# Fitting a minibinder to the helices of Skp

A tyrosine sits among the long helices of this site, its ring offering a broad surface amid leucines, valines and charged side chains. It belongs to Skp, a periplasmic chaperone for outer membrane proteins, here from Flavobacteriaceae. All structures and binding outcomes below are computer predictions, with nothing measured at the bench.

Target sequence: MNLYKKFALTALIVLFATFQGASQEVAYVNSLVVINSMPETKVAQQQLDQFRQVLNQEYDSKVNAFQTKLAQAQQKASSGGYTVAQQKEVEATLGKEEQQLRDLETSSVKKIKDKENSLYQPIYNKANTAIADVAKASGFKIVLDSSAGIVLYAEASTDITQRVIDKLK

Starting 69-residue minibinder: MSEEEKERRKKLLEELRELAKENGFSDEEAEEEVKEFEESLDKNPDGIFELGAAIVILAWAKFKKPFNS

The two are predicted to dock like this:
Amino acid sequence: MNLYKKFALTALIVLFATFQGASQEVAYVNSLVVINSMPETKVAQQQLDQFRQVLNQEYDSKVNAFQTKLAQAQQKASSGGYTVAQQKEVEATLGKEEQQLRDLETSSVKKIKDKENSLYQPIYNKANTAIADVAKASGFKIVLDSSAGIVLYAEASTDITQRVIDKLK
Amino acid sequence: MSEEEKERRKKLLEELRELAKENGFSDEEAEEEVKEFEESLDKNPDGIFELGAAIVILAWAKFKKPFNS
Repeated sequence: MNLYKKFALTALIVLFATFQGASQEVAYVNSLVVINSMPETKVAQQQLDQFRQVLNQEYDSKVNAFQTKLAQAQQKASSGGYTVAQQKEVEATLGKEEQQLRDLETSSVKKIKDKENSLYQPIYNKANTAIADVAKASGFKIVLDSSAGIVLYAEASTDITQRVIDKLK
Repeated sequence: MSEEEKERRKKLLEELRELAKENGFSDEEAEEEVKEFEESLDKNPDGIFELGAAIVILAWAKFKKPFNS
């Protein structure tokens, strides 16, 4: 989570003020601690790492092939083996292949992001369900995420992190 | 940018510099390629093929150099 949430700080201050005059309605959970406690997270990390490795191997293979083509073209050009027209055609073809390698990097970044999202979606869903169940069982109306370090103080009774972890086993 | 990311980038740029010199680039030519690659990293900070991308940049630049030796 790399979002900046100035509005989250403001909302927390307002909720704190209203809490001073009412029953306890707000709980806090450290979502990163919960997610990292789940064994599914380790499996997802391993699967994502394996997917990155497959994409890296494919890319490296194409880079090696491109280097070989460039070396062969350079050697033939150095020995006078191209007409002017042939040299222009070879340069255009290899320039297109170079661009395809740059495009492959861009598409691979997207593939990894999509893979990460798909691997983590069921983990987030399971964690969110457990958070909601613990909050309901405890009478809390709102649960705020404390993982970004913006919660300066919360009494232990309002922190449901360990209870959520226990619920998830 | 974190200190770990700065150190990884520094190491990658040094590897590119050495690779360029091994492939016949002068010190000045190598620094030019390193600068261009660093600018590319700044534009695409989520890049995942950093070393491979550097190799493509160098190989393409070397191919386009005049053949004078």

The binder initially docks through its third helix. Its Ile48 and Phe49 lie at one end, with Phe49 against that tyrosine, the target's Tyr59. Binder residues Ile55, Val56, Trp60, Phe63 and Phe67 continue the hydrophobic stripe. Each candidate is made from the best design so far, the parent sequence, and compared with it.

## 1. F63Y

As a result of F63Y, predicted affinity is lost. The binder's Phe63, on helix 3, rests against the target's Leu70, Ala73, Gln74, Glu91 and Leu94. A hydroxyl may be costly in this largely nonpolar patch, but the variant has no reliable pose to check that against.

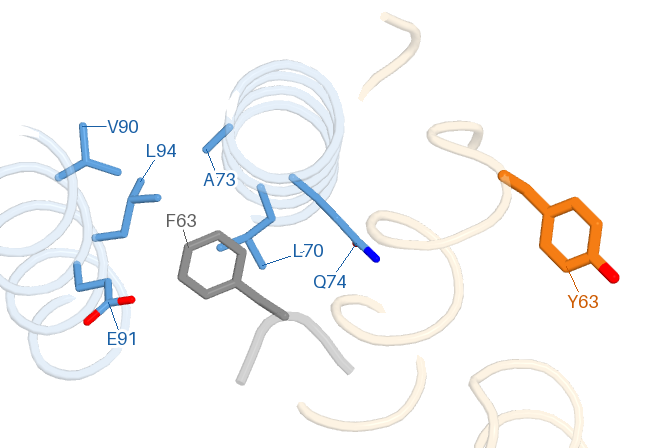
F63Y overlaid on the earlier pose, with the old side chain gray, the new one orange, and target residues including Leu70, Gln74 and Leu94 blue. Each close-up shows one of several predicted models, with close polar atoms joined by dashes; the text counts only contacts that most of the models share.

## 2. F67I

F67I behaves in the model as a binder equivalent to the parent sequence. Phe67, farther along helix 3, touches the target's Ala77, whereas isoleucine only grazes Gln74 and Ser78. The binder's Ile48 also leaves target Val109. The ring apparently contributes little in this pose.

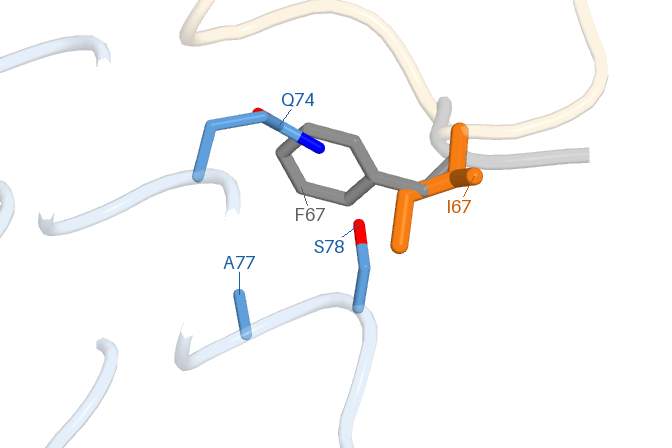
F67I beside the target's Gln74, Ala77 and Ser78.

## 3. F49Y

The F49Y candidate is predicted to be a weaker binder. Phe49 lies between the target's Leu55, Asn56 and Tyr59 on one side and Glu105 and Ser108 on the other. The tyrosine variant cannot be placed with confidence, so crowding or burial of the hydroxyl remains a guess.

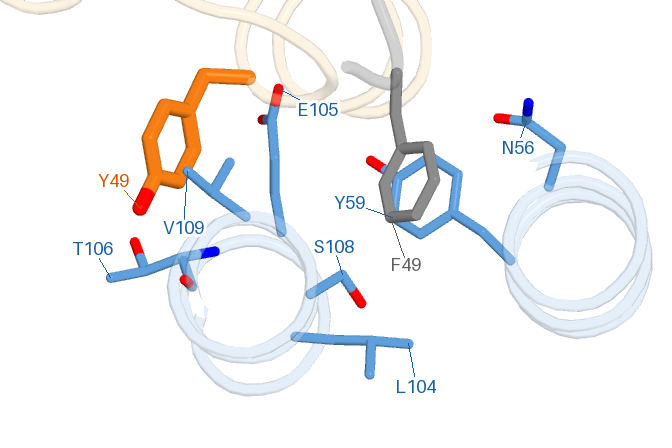
F49Y overlaid on the earlier pose, near the target's Asn56, Tyr59, Glu105 and Ser108.

## 4. F67M

Following F67M, computed affinity is maintained. Methionine brushes the target's Ala77 and Gln87, in place of the ring's firmer contact with Ala77, and the binder's Ile55 loses target Val63. A loosely engaged position seems to accept another hydrophobic shape.

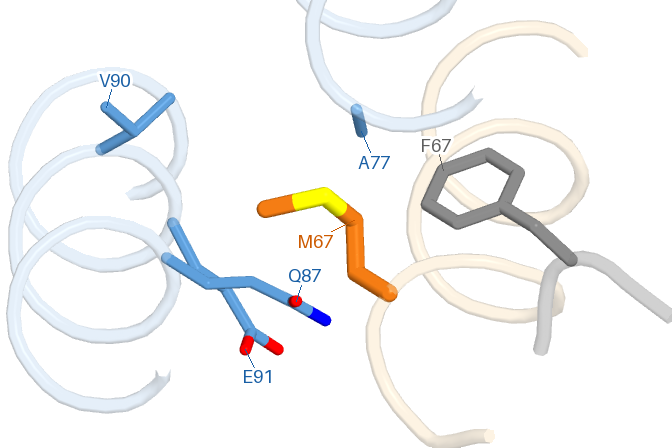
F67M near the target's Ala77 and Gln87, with the old binder overlaid on the new pose.

## 5. D46K

In a word, the prediction for D46K is neutral. Asp46, at the start of helix 3, makes only glancing contact with the target's Val109. That might explain why a charge reversal is tolerated, though the lysine variant's pose is too uncertain to interpret.

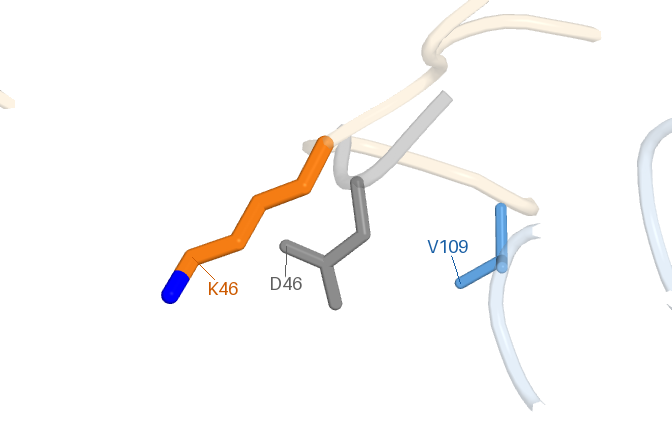
D46K near the target's Val109.

## 6. P66F

With P66F, the binder gains predicted affinity. Pro66, late in helix 3, has no consistent partner, while phenylalanine lies against the target's Gln74. The neighboring binder Phe67 now reaches target Val90 and hydrogen-bonds through its backbone to Gln87. On the binder, Glu36 also gains a salt bridge to target Arg102.

Replacing proline adds a broad side chain and restores a backbone NH, which may help this end of the helix settle. The mutation is carried forward.

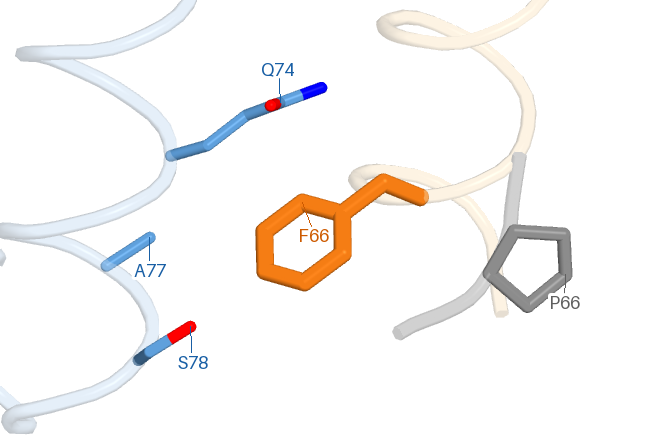
P66F beside the target's Gln74, Ala77 and Ser78.

## 7. F67I

On the new parent sequence, F67I is modelled as an equivalent binder. Phe67 now nestles among the target's Ala77, Tyr82, Gln87, Val90 and Glu91. Isoleucine keeps only the contact with Gln87, without the backbone hydrogen bond. The contacts do not explain why this costs so little.

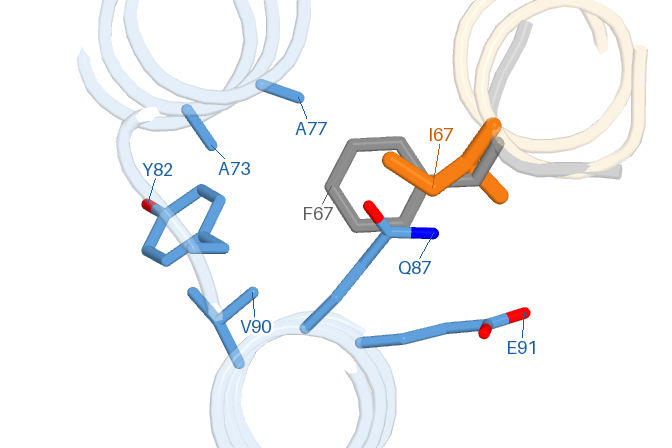
F67I among the target's Ala77, Tyr82, Gln87, Val90 and Glu91.

## 8. F67S

F67S is expected to bind more weakly than the parent sequence. Serine trades the ring's contacts for a hydrogen bond to the target's Glu91. The binder's Phe63 also picks up Glu91, while its Glu36 loses the salt bridge to target Arg102. Since isoleucine is tolerated, the position probably needs hydrophobic bulk more than aromaticity.

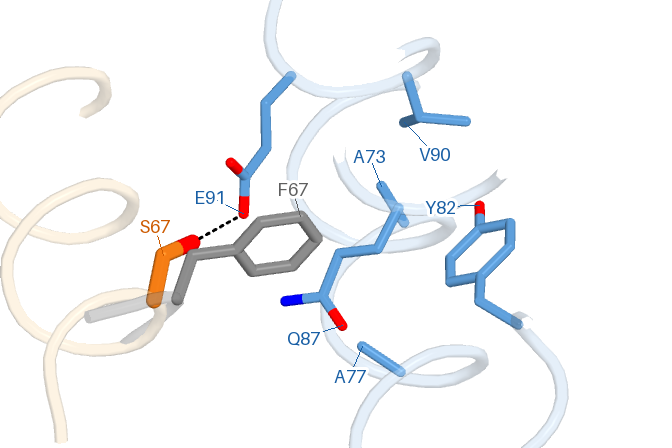
F67S among the target's Tyr82, Gln87, Val90 and Glu91.

## 9. V56P

Modelled affinity holds steady after V56P. Val56, midway along helix 3, meets the target's Val63 and Leu101, and proline keeps both while adding target Phe66. Binder Ile57 gains target Arg102 and binder Trp60 gains target Phe66, while binder Ile55 lets go of target Gln67. Proline usually strains a helix, but its compact nonpolar ring may compensate here.

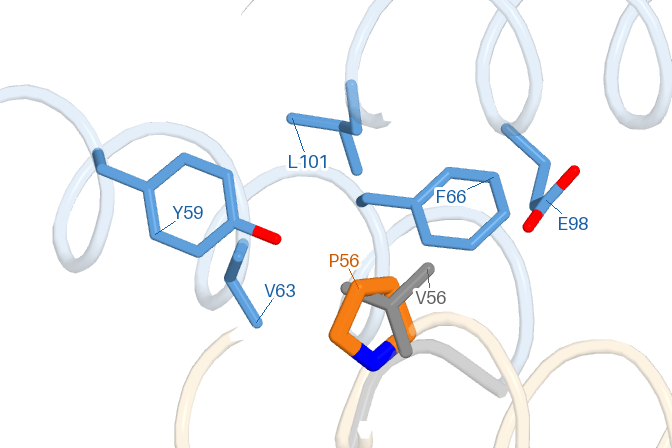
V56P facing the target's Val63, Phe66 and Leu101.

## 10. A53L

The short verdict on A53L is much better, as computed. Ala53, on helix 3, scarcely reaches the target's Tyr59 and Glu105. Leucine extends to target Arg102, whose long aliphatic stem can support a hydrophobic neighbor.

Nearby, binder Asn44 meets target Glu105 and hydrogen-bonds to Thr106, and binder Asp46 settles against target Val109, although binder Ile48 loses target Ser108. Leucine plausibly fills space that alanine leaves empty. This candidate becomes the parent sequence.

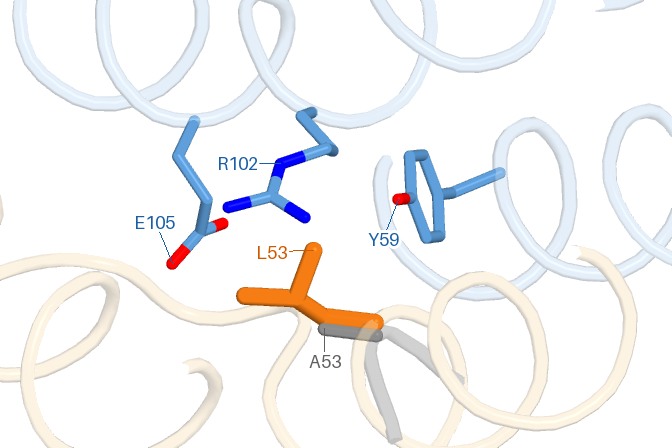
A53L with the target's Tyr59, Arg102 and Glu105.

## 11. S40Y

S40Y brings a loss of predicted affinity. Ser40, on helix 2, just skims the target's Arg102, whereas tyrosine hydrogen-bonds to Glu105. Binder Ile48 shifts from target Leu55 to Ser108, and binder Val56 gains target Phe66. However, binder Asn44 loses both its contact with Glu105 and its hydrogen bond to target Thr106. The bulky ring may disturb more than its new bond repays.

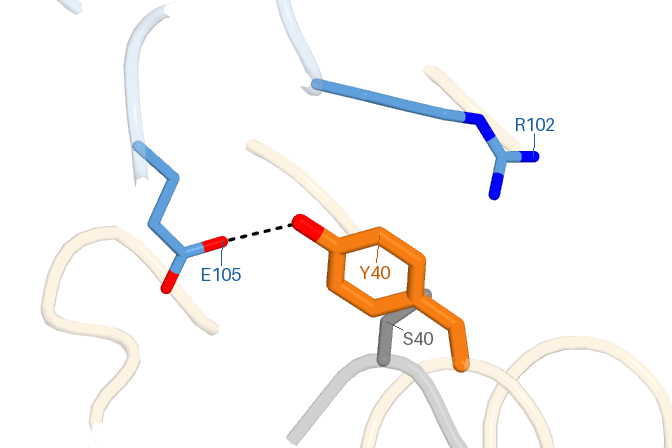
S40Y near the target's Arg102 and Glu105.

## 12. F49Q

F49Q behaves as a compromised binder in the prediction. Glutamine retains the target's Asn56 and Tyr59 and the backbone hydrogen bond to Glu105. It adds hydrogen bonds to Ser108 and the Leu55 backbone, but gives up the ring's nonpolar contacts with Leu55 and Leu104. Binder Asp46 also loses target Val109. Taken with F49Y, this suggests that the pocket prefers a wholly nonpolar side chain.

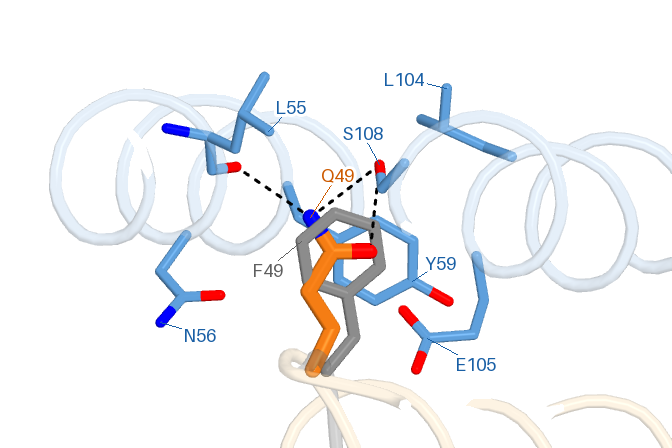
F49Q among the target's Leu55, Asn56, Tyr59, Glu105 and Ser108.

## 13. I57F

I57F is predicted to bind as effectively as the parent sequence. At this helix 3 position, both isoleucine and phenylalanine lean on the target's Arg102. The larger side chain finds no new partner, which probably explains the unchanged result.

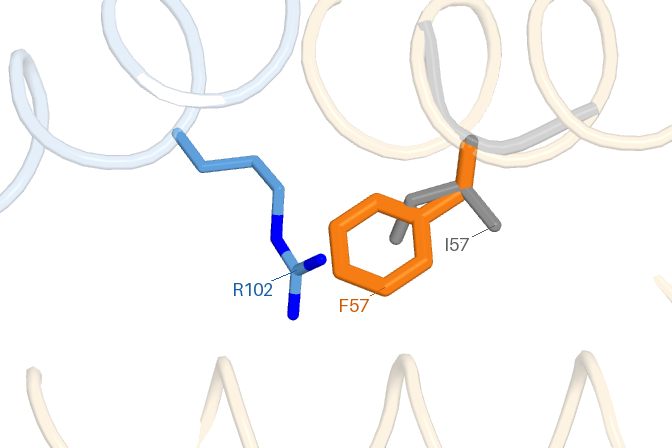
I57F beside the target's Arg102.

## 14. G52M

Following G52M, computed affinity increases greatly. Gly52, on helix 3, is only faintly in touch with the target's Tyr59, Asp60 and Val63. Methionine lies against Tyr59 and Asp60. A flexible nonpolar chain suits an aromatic surface, and methionine also favors a helix more than glycine does, so both effects may contribute.

Binder Glu15 gains a hydrogen bond to target Gln67, and binder Asp46 gains a salt bridge to target Arg52 and a contact with Ile112. Binder Glu36 loses its salt bridge to target Arg102, and binder Asn44 releases target Glu105 and Thr106, so those links appear dispensable. G52M joins the parent sequence.

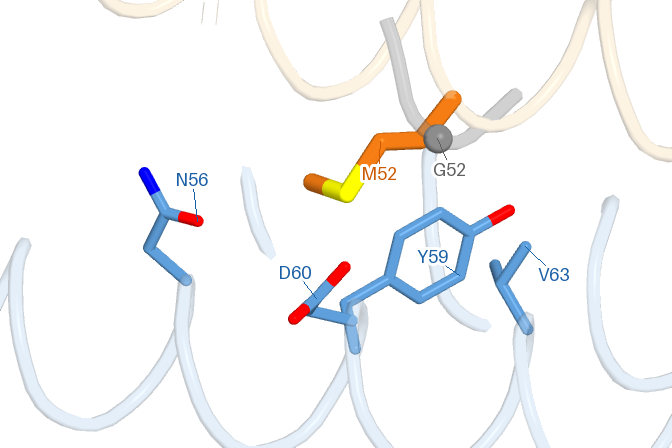
G52M with the target's Asn56, Tyr59, Asp60 and Val63.

## 15. D46E

Summed up in a word, D46E is predicted to be neutral. Glutamate preserves the aspartate's salt bridge to the target's Arg52 and its contact with Ile112. It also reaches target Val109, and binder Pro45 meets Arg52. Either acid seems long enough for this charge pair.

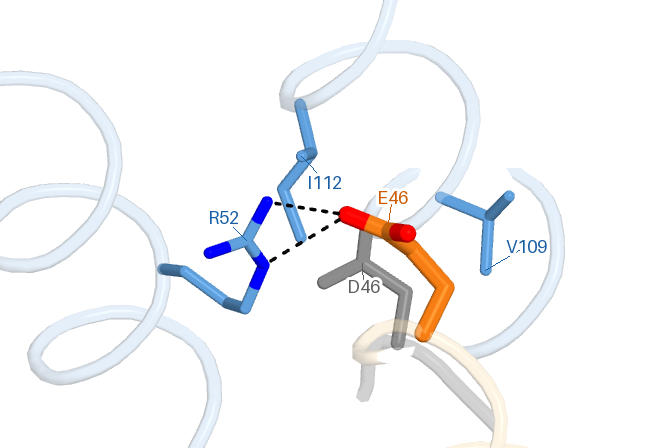
D46E with the target's Arg52, Val109 and Ile112.

## 16. F63P

As a result of F63P, much predicted affinity is lost. Phe63 covers the target's Leu70, Ala73, Gln74 and Leu94, but proline holds no stable contact, and the binder docks differently. Loss of the ring and distortion of the helix could both be responsible.

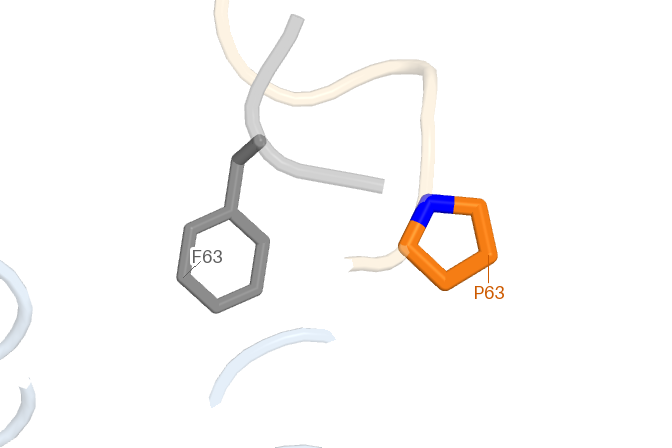
F63P with the old binder overlaid on the new pose, where no target residue is close enough to be drawn.

## What the target wants

The best design combines P66F, A53L and G52M. It is predicted to bind far better than the starting design, with a confidently modelled interface.

Final sequence: MSEEEKERRKKLLEELRELAKENGFSDEEAEEEVKEFEESLDKNPDGIFELMLAIVILAWAKFKKFFNS

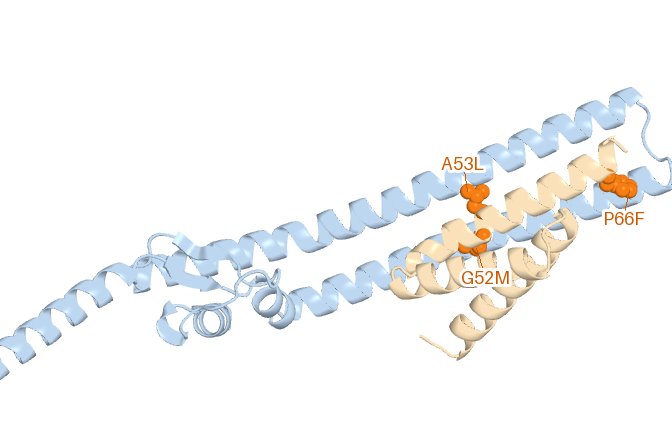
The final complex, with the target pale blue, the binder pale orange and the side chains that differ from the start as orange spheres.

The predictions favor a continuous hydrophobic face on the binder's third helix. Phe49 beside target Tyr59 and Phe63 beside target Leu70 and Leu94 are best left as phenylalanines. Between them, Trp60 spans target Phe66, Leu70 and Leu94, although no mutation tests it.

The largest computed gains come from enlarging small residues on this face, with Met52 against target Tyr59 and Leu53 against target Arg102. Phenylalanine is also preferred to proline at binder position 66. Position 67 needs some hydrophobic bulk, position 56 accepts valine or proline, and position 57 accepts isoleucine or phenylalanine.

Polar links line the edges. Either acid at binder position 46 pairs with target Arg52, while binder Arg8, Glu15 and Asn68 meet target Asp60, Gln67 and Glu91, respectively. The predictions argue against tyrosine at binder positions 40, 49 and 63, proline at 63, and trading hydrophobic contact for hydrogen bonds at 49 or 67.